# Side-chain replacements in an antibody Fv against a bacterial heavy-metal resistance protein

The target was a bacterial heavy-metal resistance protein: MRLVLLIGALALSATTTLAAQPTAGPPGRPQPPDPLGESFFPPELIMSHQAELALQETQRATIMTELQQAQAKFVELQWRMSAEAERLAKLLQPTTVNEAQALEQIDRTLAVEREIKRAQVALLIRIKNVLTTQQQAKLAALRRGG

The starting Fv, numbered sequentially along each chain, was: VH: EVQLVESGGGLVKPGGSLKLSCTASGFTVSDYSMSWVRQTPEKRLEWVAFILKEEDFKYYPDTVKGRFTISRDNAENTLYLQMSSLKSEDTAIYYCARSKLSVMAYWGLGTTLTVSS VL: DIQMTQSPSSLSASLGGRVTITCKASQDIRYLLAWYQHKPGKGPRLLIHYTELLQPGIPSRFSGSGSGRDYSFSISNLEPEDVATYYCLQNRPPFSFGAGTKLELK

Structure prediction before any mutation:
């Protein structure tokens, strides 16, 4: 909890404040579509149910390679977000803030967030495309509780 | 081939200062995130400093924050750890490490710092 | 910060035998776990990353498994060169190590 606040406090707070977006919308209003939640399967769900999915060794090897490559990228991007958050904090600390510099720094932060989102979606697509229709149906049932 | 050679260790009294060096070959230090990790006499490994590739972002655990400074000199292809206000619990073998795929994959042989009265 | 509880602190086992070392994280680390071998006078050697992926050149008698907070590392067919201290490392920044396990042969 404290680490999340330290690493991305300023830039990720703006993003996570906007993420008061609805995992639970107001009563009586439909939730907006969640393309990641509806169409994709978390890697953790796949890896914890390998036997139930009858995952073939070639599928497993491909998925593990994709997960390792994505993990390496996410760890790097997490450090880059920390760097951009620190840089932004320094630009905002003075009593007079240079707007052009601050907004340029916001653009740098958004570029890292864009890369994070693209990497997340790319991983989920690559994993989904390895799975058969039957495997995907099984995962959809498991995601619904079971 | 990737090589990391630490140097600059020695015996220092409490309150003293010392600067460790890590000379790299086979790669450019600015192209990779780098770390200092120490092994205590109790054989515990502790991560004590990080510097982000291509950036001057640095990170330290609370145990050394304010006392240790990681830096690099890209012209000399060398990573540094400046240590000050040294305490007996800083006695350790200090390793530099280079990340590969965001995992500390390449390590030097270490250099020993002893802090004693 | 994420604490890693590594056990046991030491092991004694026979040549050709099998040992298992565990690490438990204080929170879910989503497979972001590496295993290192460390011998005196040398730098730590990366054996396994991402829970179970062997580094090139590491014999298959080394293996890893786990998920969530609970991770295991095993050495089968123990050889004399396996005498070392073994550490887990969690890779969610900031990194943190387990306390280590010293392996000796009987």

Every structure and every change in binding came from prediction, and none was measured.

## Design 1: heavy F to T at position 57, light R to S at position 30

Heavy F57, in CDR-H2, lay against target W79, S82, A83 and E86, while light R30, in CDR-L1, grazed target E44. For threonine and serine in their places, the predicted call was reduced binding.

The model could not place this design reliably, so its contacts were unknown. Losing a broad aromatic face or a positive charge near E44 may have hurt, but the replacements were not separated. The starting design remained the incumbent, the best so far.

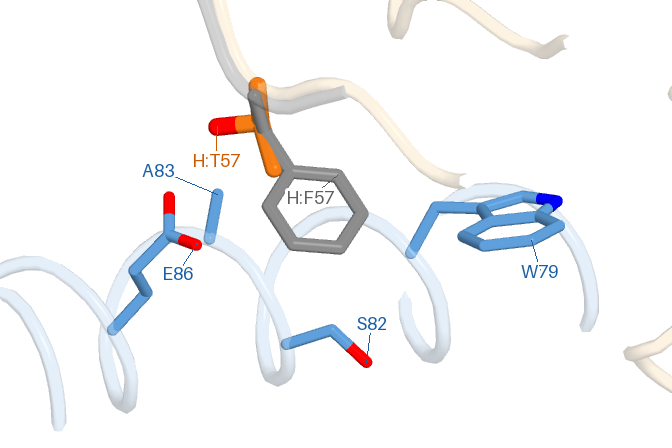
Heavy F to T at position 57, overlaid on the earlier pose, with the old side chain gray, the new one orange and target W79, S82, A83 and E86 blue. Throughout, dashed lines are the polar contacts of just the one model drawn; the description keeps to bonds found in a majority of the models.

## Design 2: light F to L at position 95

Light F95, in CDR-L3, made only marginal contact with target W79. When leucine was introduced into the incumbent, predicted binding was weakened.

No dependable complex emerged, and phenylalanine stayed. Its slim contact hardly explained the loss, though the ring may have supported neighboring binder residues around W79.

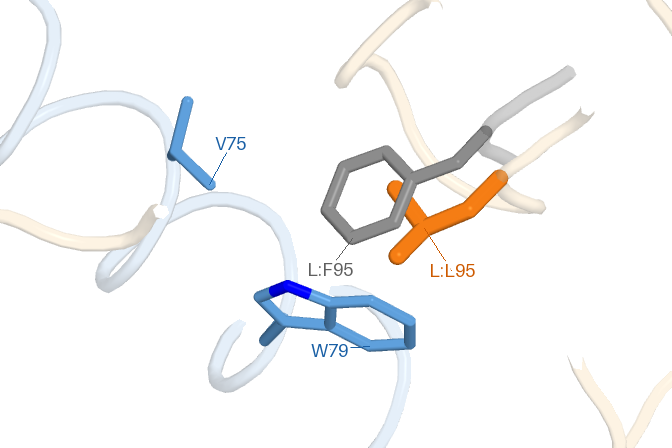
Light F to L at position 95, with target V75 and W79.

## Design 3: heavy L to P at position 52

Heavy L52, in CDR-H2, rested on target W79 and R80. With proline there, the computed binding verdict was unfavorable.

The binding geometry was uncertain. Proline has less reach than leucine and restricts the backbone, so it may have both removed packing and distorted the loop. Leucine was retained.

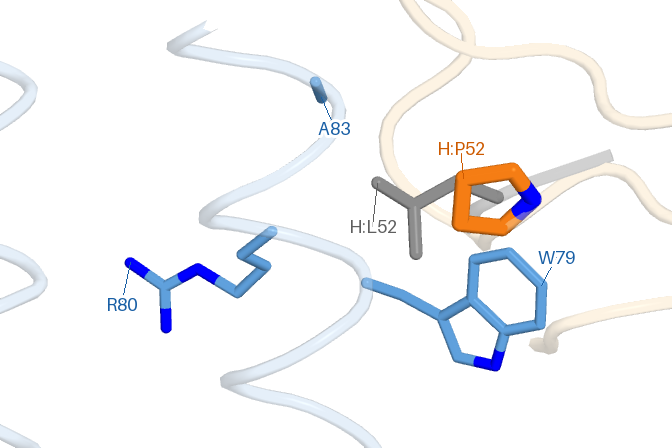
Heavy L to P at position 52, overlaid on the earlier pose, with target W79, R80 and A83.

## Design 4: heavy F to M at position 50

Heavy F50, a framework residue, also pressed against target W79. The prediction for methionine was a drop in binding.

Again there was no trustworthy structure to inspect. Methionine is hydrophobic, but its flexible chain was plausibly a poorer partner for tryptophan than a flat, rigid ring. The incumbent stood.

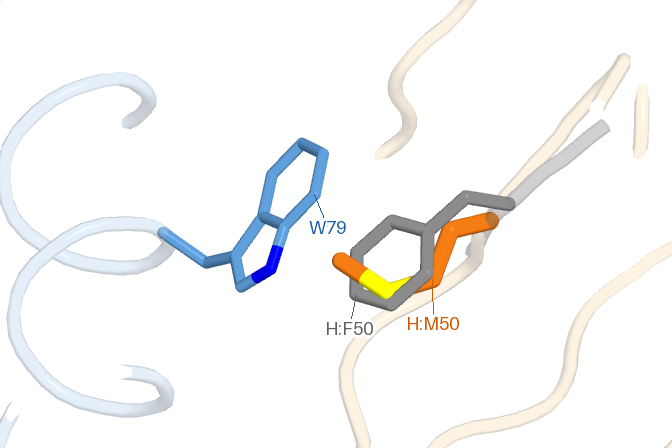
Heavy F to M at position 50, with target W79.

## Design 5: heavy F to M at position 57, heavy S to H at position 102, light E to Y at position 52

Heavy F57 covered target W79, S82, A83 and E86. Heavy S102, in CDR-H3, sat against target A72 and V75 and hydrogen-bonded to the A72 backbone. Light E52, in CDR-L2, formed a salt bridge with target R60 and touched M64. Once all three replacements entered the incumbent, modelled binding was weakened.

The design had no reliable placement and was dropped. Histidine may have crowded the target helix, tyrosine could not supply the lost negative charge, and methionine lacked the ring. Any of these could have contributed.

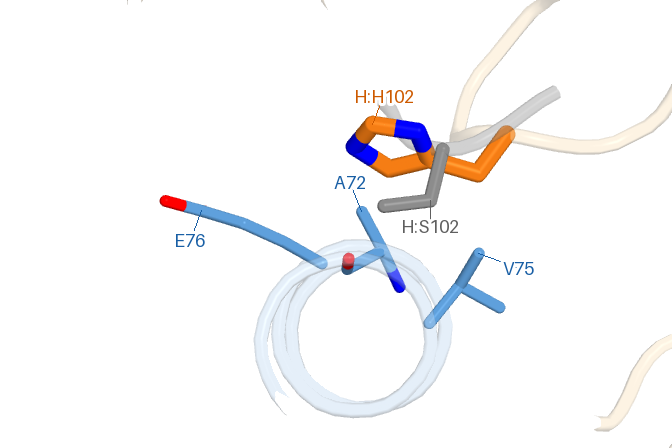
Heavy S to H at position 102, with target A72, V75 and E76.

## Design 6: light Y to W at position 31

Light Y31, in CDR-L1, only brushed target M47. For tryptophan, the predicted verdict was favorable, and this design became the incumbent.

Light W31 nestled against target P43, E44, M47 and L67. The larger ring system probably covered a mostly nonpolar patch that tyrosine had scarcely reached. Elsewhere, light R30 gained a salt bridge with target E44, while heavy E55 lost one with target R108.

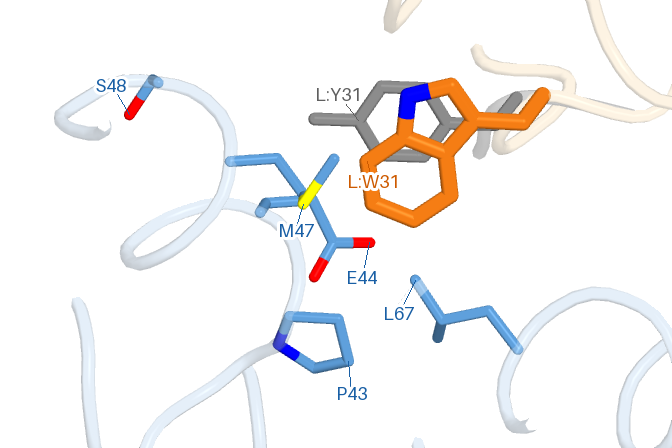
Light Y to W at position 31, with target P43, E44, M47, S48 and L67.

## Design 7: light R to K at position 92

Light R92, in CDR-L3, had no persistent contact with the target. The predicted call for lysine was essentially no effect on binding.

Lysine found no lasting partner either, consistent with a charge-preserving replacement outside the main contacts. The incumbent kept arginine.

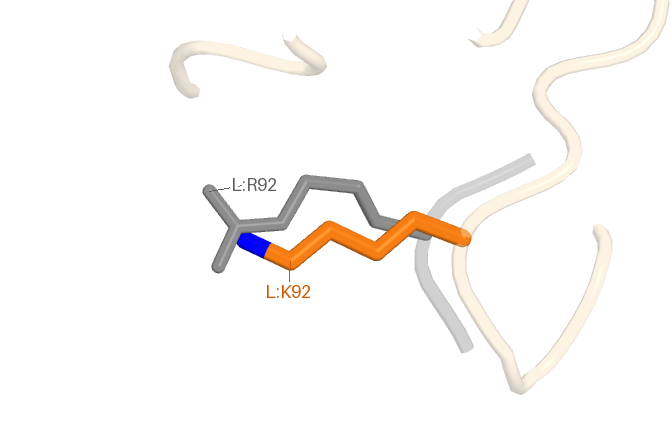
Light R to K at position 92, with no target residue near enough to draw.

## Design 8: heavy L to D at position 101, heavy S to A at position 102, light N to Y at position 91

Heavy L101 skimmed target Q68 and A72, heavy S102 met target A72 and V75, and light N91 just reached target V75. When the three replacements were made in the incumbent, predicted binding improved, and all were carried forward.

Heavy D101 and light Y91 remained glancing contacts. Heavy A102 kept the packing but gave up serine's hydrogen bond to the A72 backbone. Farther away, light R30 gained a backbone hydrogen bond with target Q71, light F95 settled onto target W79, and heavy E55 regained its salt bridge with target R108. Alanine may have suited the nonpolar surface of A72 and V75, but no single replacement could be credited.

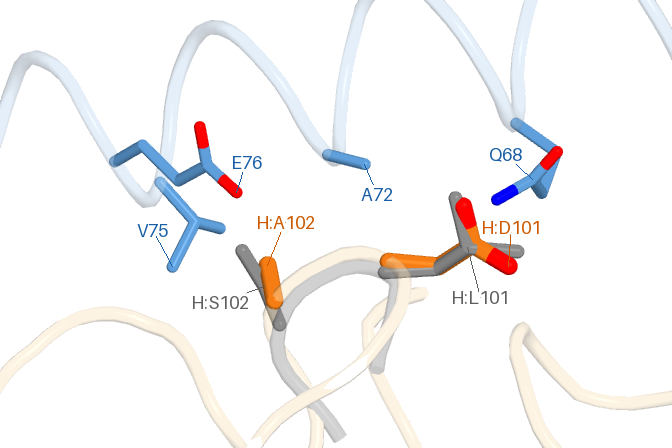
Heavy S to A at position 102 and L to D at position 101, with target Q68, A72, V75 and E76.

## Design 9: heavy M to I at position 104, light R to K at position 92

Heavy M104, in CDR-H3, made no consistent target contact, and light R92 now grazed target L12. For isoleucine and lysine together, the computed verdict was favorable, giving a new incumbent.

Heavy I104 also stayed off the target, light K92 lightly touched target Q78, and heavy Y59 gained a hydrogen bond to the backbone of target W79. The replaced residues' own contacts did not explain the gain. Since lysine alone had been neutral, isoleucine may have helped by shaping its loop, although that earlier comparison used a different incumbent.

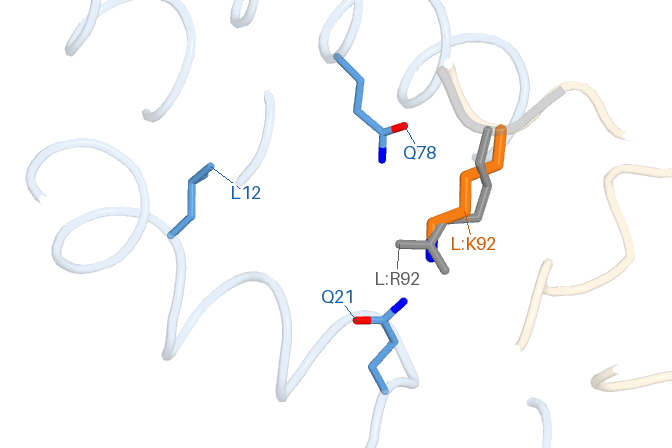
Light R to K at position 92, with target L12, Q21 and Q78.

## Design 10: heavy F to Y at position 57, light P to N at position 93

In this incumbent, heavy F57 lay on target R80, A83 and R87, and light P93, in CDR-L3, on target V75, Q78 and W79. The prediction for tyrosine and asparagine was little change in binding, so neither was adopted.

Heavy Y57 contacted target S82, A83 and E86, while light N93 had no stable hold on the target. Target W79 gained light P94 as a partner and lost heavy W47. A preserved aromatic ring and compensation by the neighboring proline may have kept the balance.

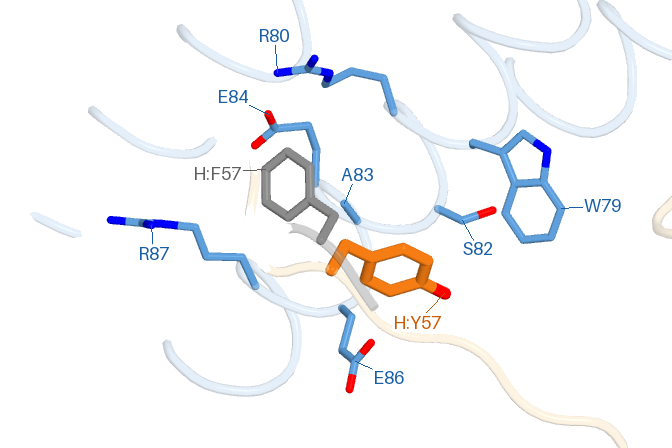
Heavy F to Y at position 57, with target W79, R80, S82, A83, E84, E86 and R87.

## Design 11: heavy D to N at position 101

Heavy D101 made faint contact with target Q68 and A72. Introducing asparagine left modelled binding essentially unchanged, and aspartate stayed.

Heavy N101 touched the same residues just as lightly, although heavy L52 lost its packing against target W79. The negative charge therefore seemed unimportant at this position.

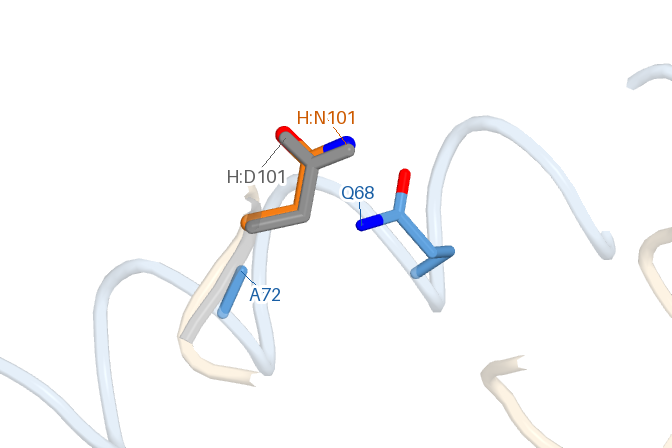
Heavy D to N at position 101, with target Q68 and A72.

## Design 12: light L to V at position 32

Light L32, in CDR-L1, leaned on target V75. For valine, the predicted binding verdict was unfavorable, and leucine was kept.

Light V32 contacted target Q71 instead. The hydrogen bonds from light R30 to target Q71 and from heavy Y59 to target W79 both disappeared. The shorter, beta-branched side chain may have changed how the Fv sat, with effects reaching the heavy chain.

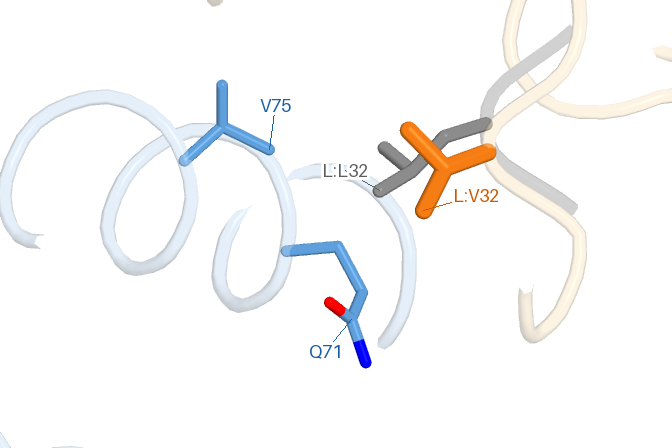
Light L to V at position 32, with target Q71 and V75.

## Design 13: heavy A to G at position 102, light L to V at position 33, light Y to Q at position 91

Heavy A102 fitted against target A72 and V75, light L33 had no regular target contact, and light Y91 brushed target V75. The predicted call for this combination was greatly reduced binding, and the incumbent stood.

Heavy G102 scarcely reached A72 and V75, and neither light V33 nor light Q91 held a contact. Light L32 gained packing on target Q71, but the same hydrogen bonds vanished as in design 12. Glycine's missing methyl group and greater flexibility offered one explanation, though the light-chain replacements may also have unsettled the loops.

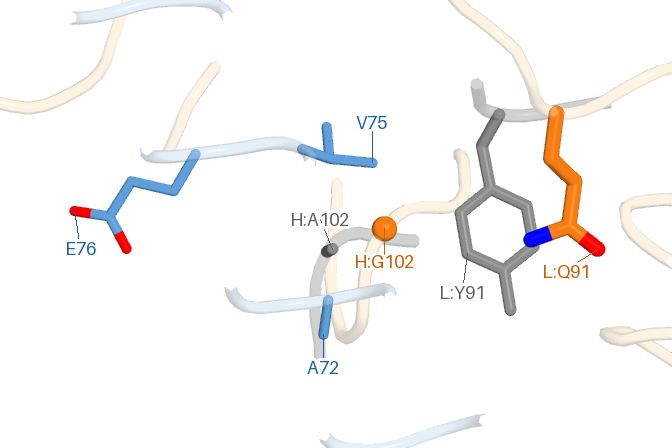
Heavy A to G at position 102 and light Y to Q at position 91, with target A72, V75 and E76.

## Design 14: light W to K at position 31, light P to N at position 93

Light W31 covered target P43, E44, M47 and L67, and light P93 met target V75, Q78 and W79. When lysine and asparagine were introduced, computed binding was severely weakened, and both were discarded.

The Fv shifted on the target. Light K31 only grazed target M64, and light N93 made no lasting contact. Light P94 again took over from heavy W47 at target W79, and light R30 lost its hydrogen bond to target Q71. Heavy F57 traded target R87 for E86, while heavy E55 formed a salt bridge with R87. Because asparagine had been tolerated in design 10, losing tryptophan was the likelier cause, though neither design isolated a replacement.

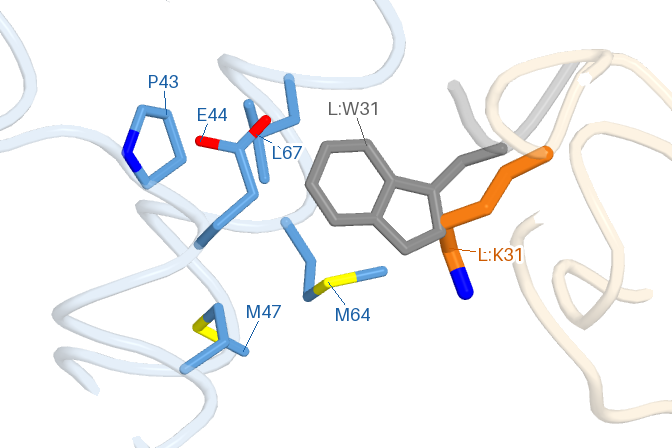
Light W to K at position 31, with target P43, E44, M47, M64 and L67.

## The final design and what the target favored

Design 9 was the best overall: VH: EVQLVESGGGLVKPGGSLKLSCTASGFTVSDYSMSWVRQTPEKRLEWVAFILKEEDFKYYPDTVKGRFTISRDNAENTLYLQMSSLKSEDTAIYYCARSKDAVIAYWGLGTTLTVSS VL: DIQMTQSPSSLSASLGGRVTITCKASQDIRWLLAWYQHKPGKGPRLLIHYTELLQPGIPSRFSGSGSGRDYSFSISNLEPEDVATYYCLQYKPPFSFGAGTKLELK

It carried light W31, Y91 and K92 with heavy D101, A102 and I104. Its predicted binding was far better than that of the starting design, and its interface was modelled with confidence.

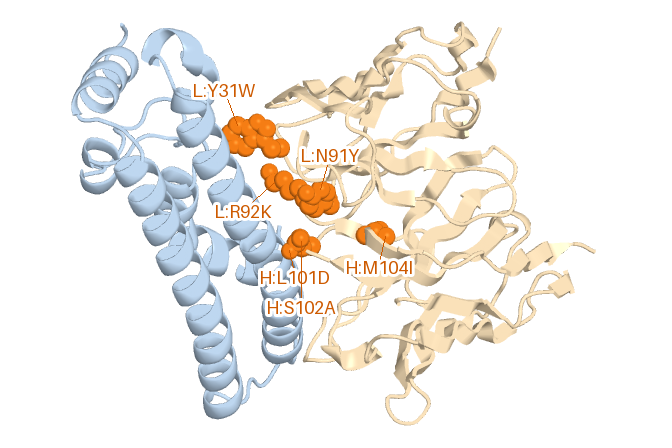
The whole final complex, with the target pale blue, the binder pale orange and the side chains that differ from the start as orange spheres.

The predictions favored nonpolar coverage of the target's helices, with side chains sized to each patch. The clearest gain came from a large aromatic at light position 31, over target P43, M47 and L67. Around target V75, leucine did better than valine at light position 32, and the best design had a small alanine at heavy position 102. Target W79 was surrounded by aromatic and aliphatic groups from heavy W47, F50, L52 and Y59 and light P93 and F95. Further rings, heavy F57 and light Y50, lay over target A83 and over target M64, L67, Q68 and Q71, respectively.

Polar contacts completed the favored interface: salt bridges from heavy K53 to target E76 and light E52 to target R60, and hydrogen bonds from heavy Y59 and light R30. Heavy position 101 and light position 92 tolerated conservative replacements.

The predictions argued against removing the rings at heavy position 50 and light position 95, placing proline at heavy position 52, or shortening light L32. With less certainty, because the replacements came in groups, they also disfavored lysine at light position 31, nonaromatic residues at heavy position 57, and glycine or histidine at heavy position 102.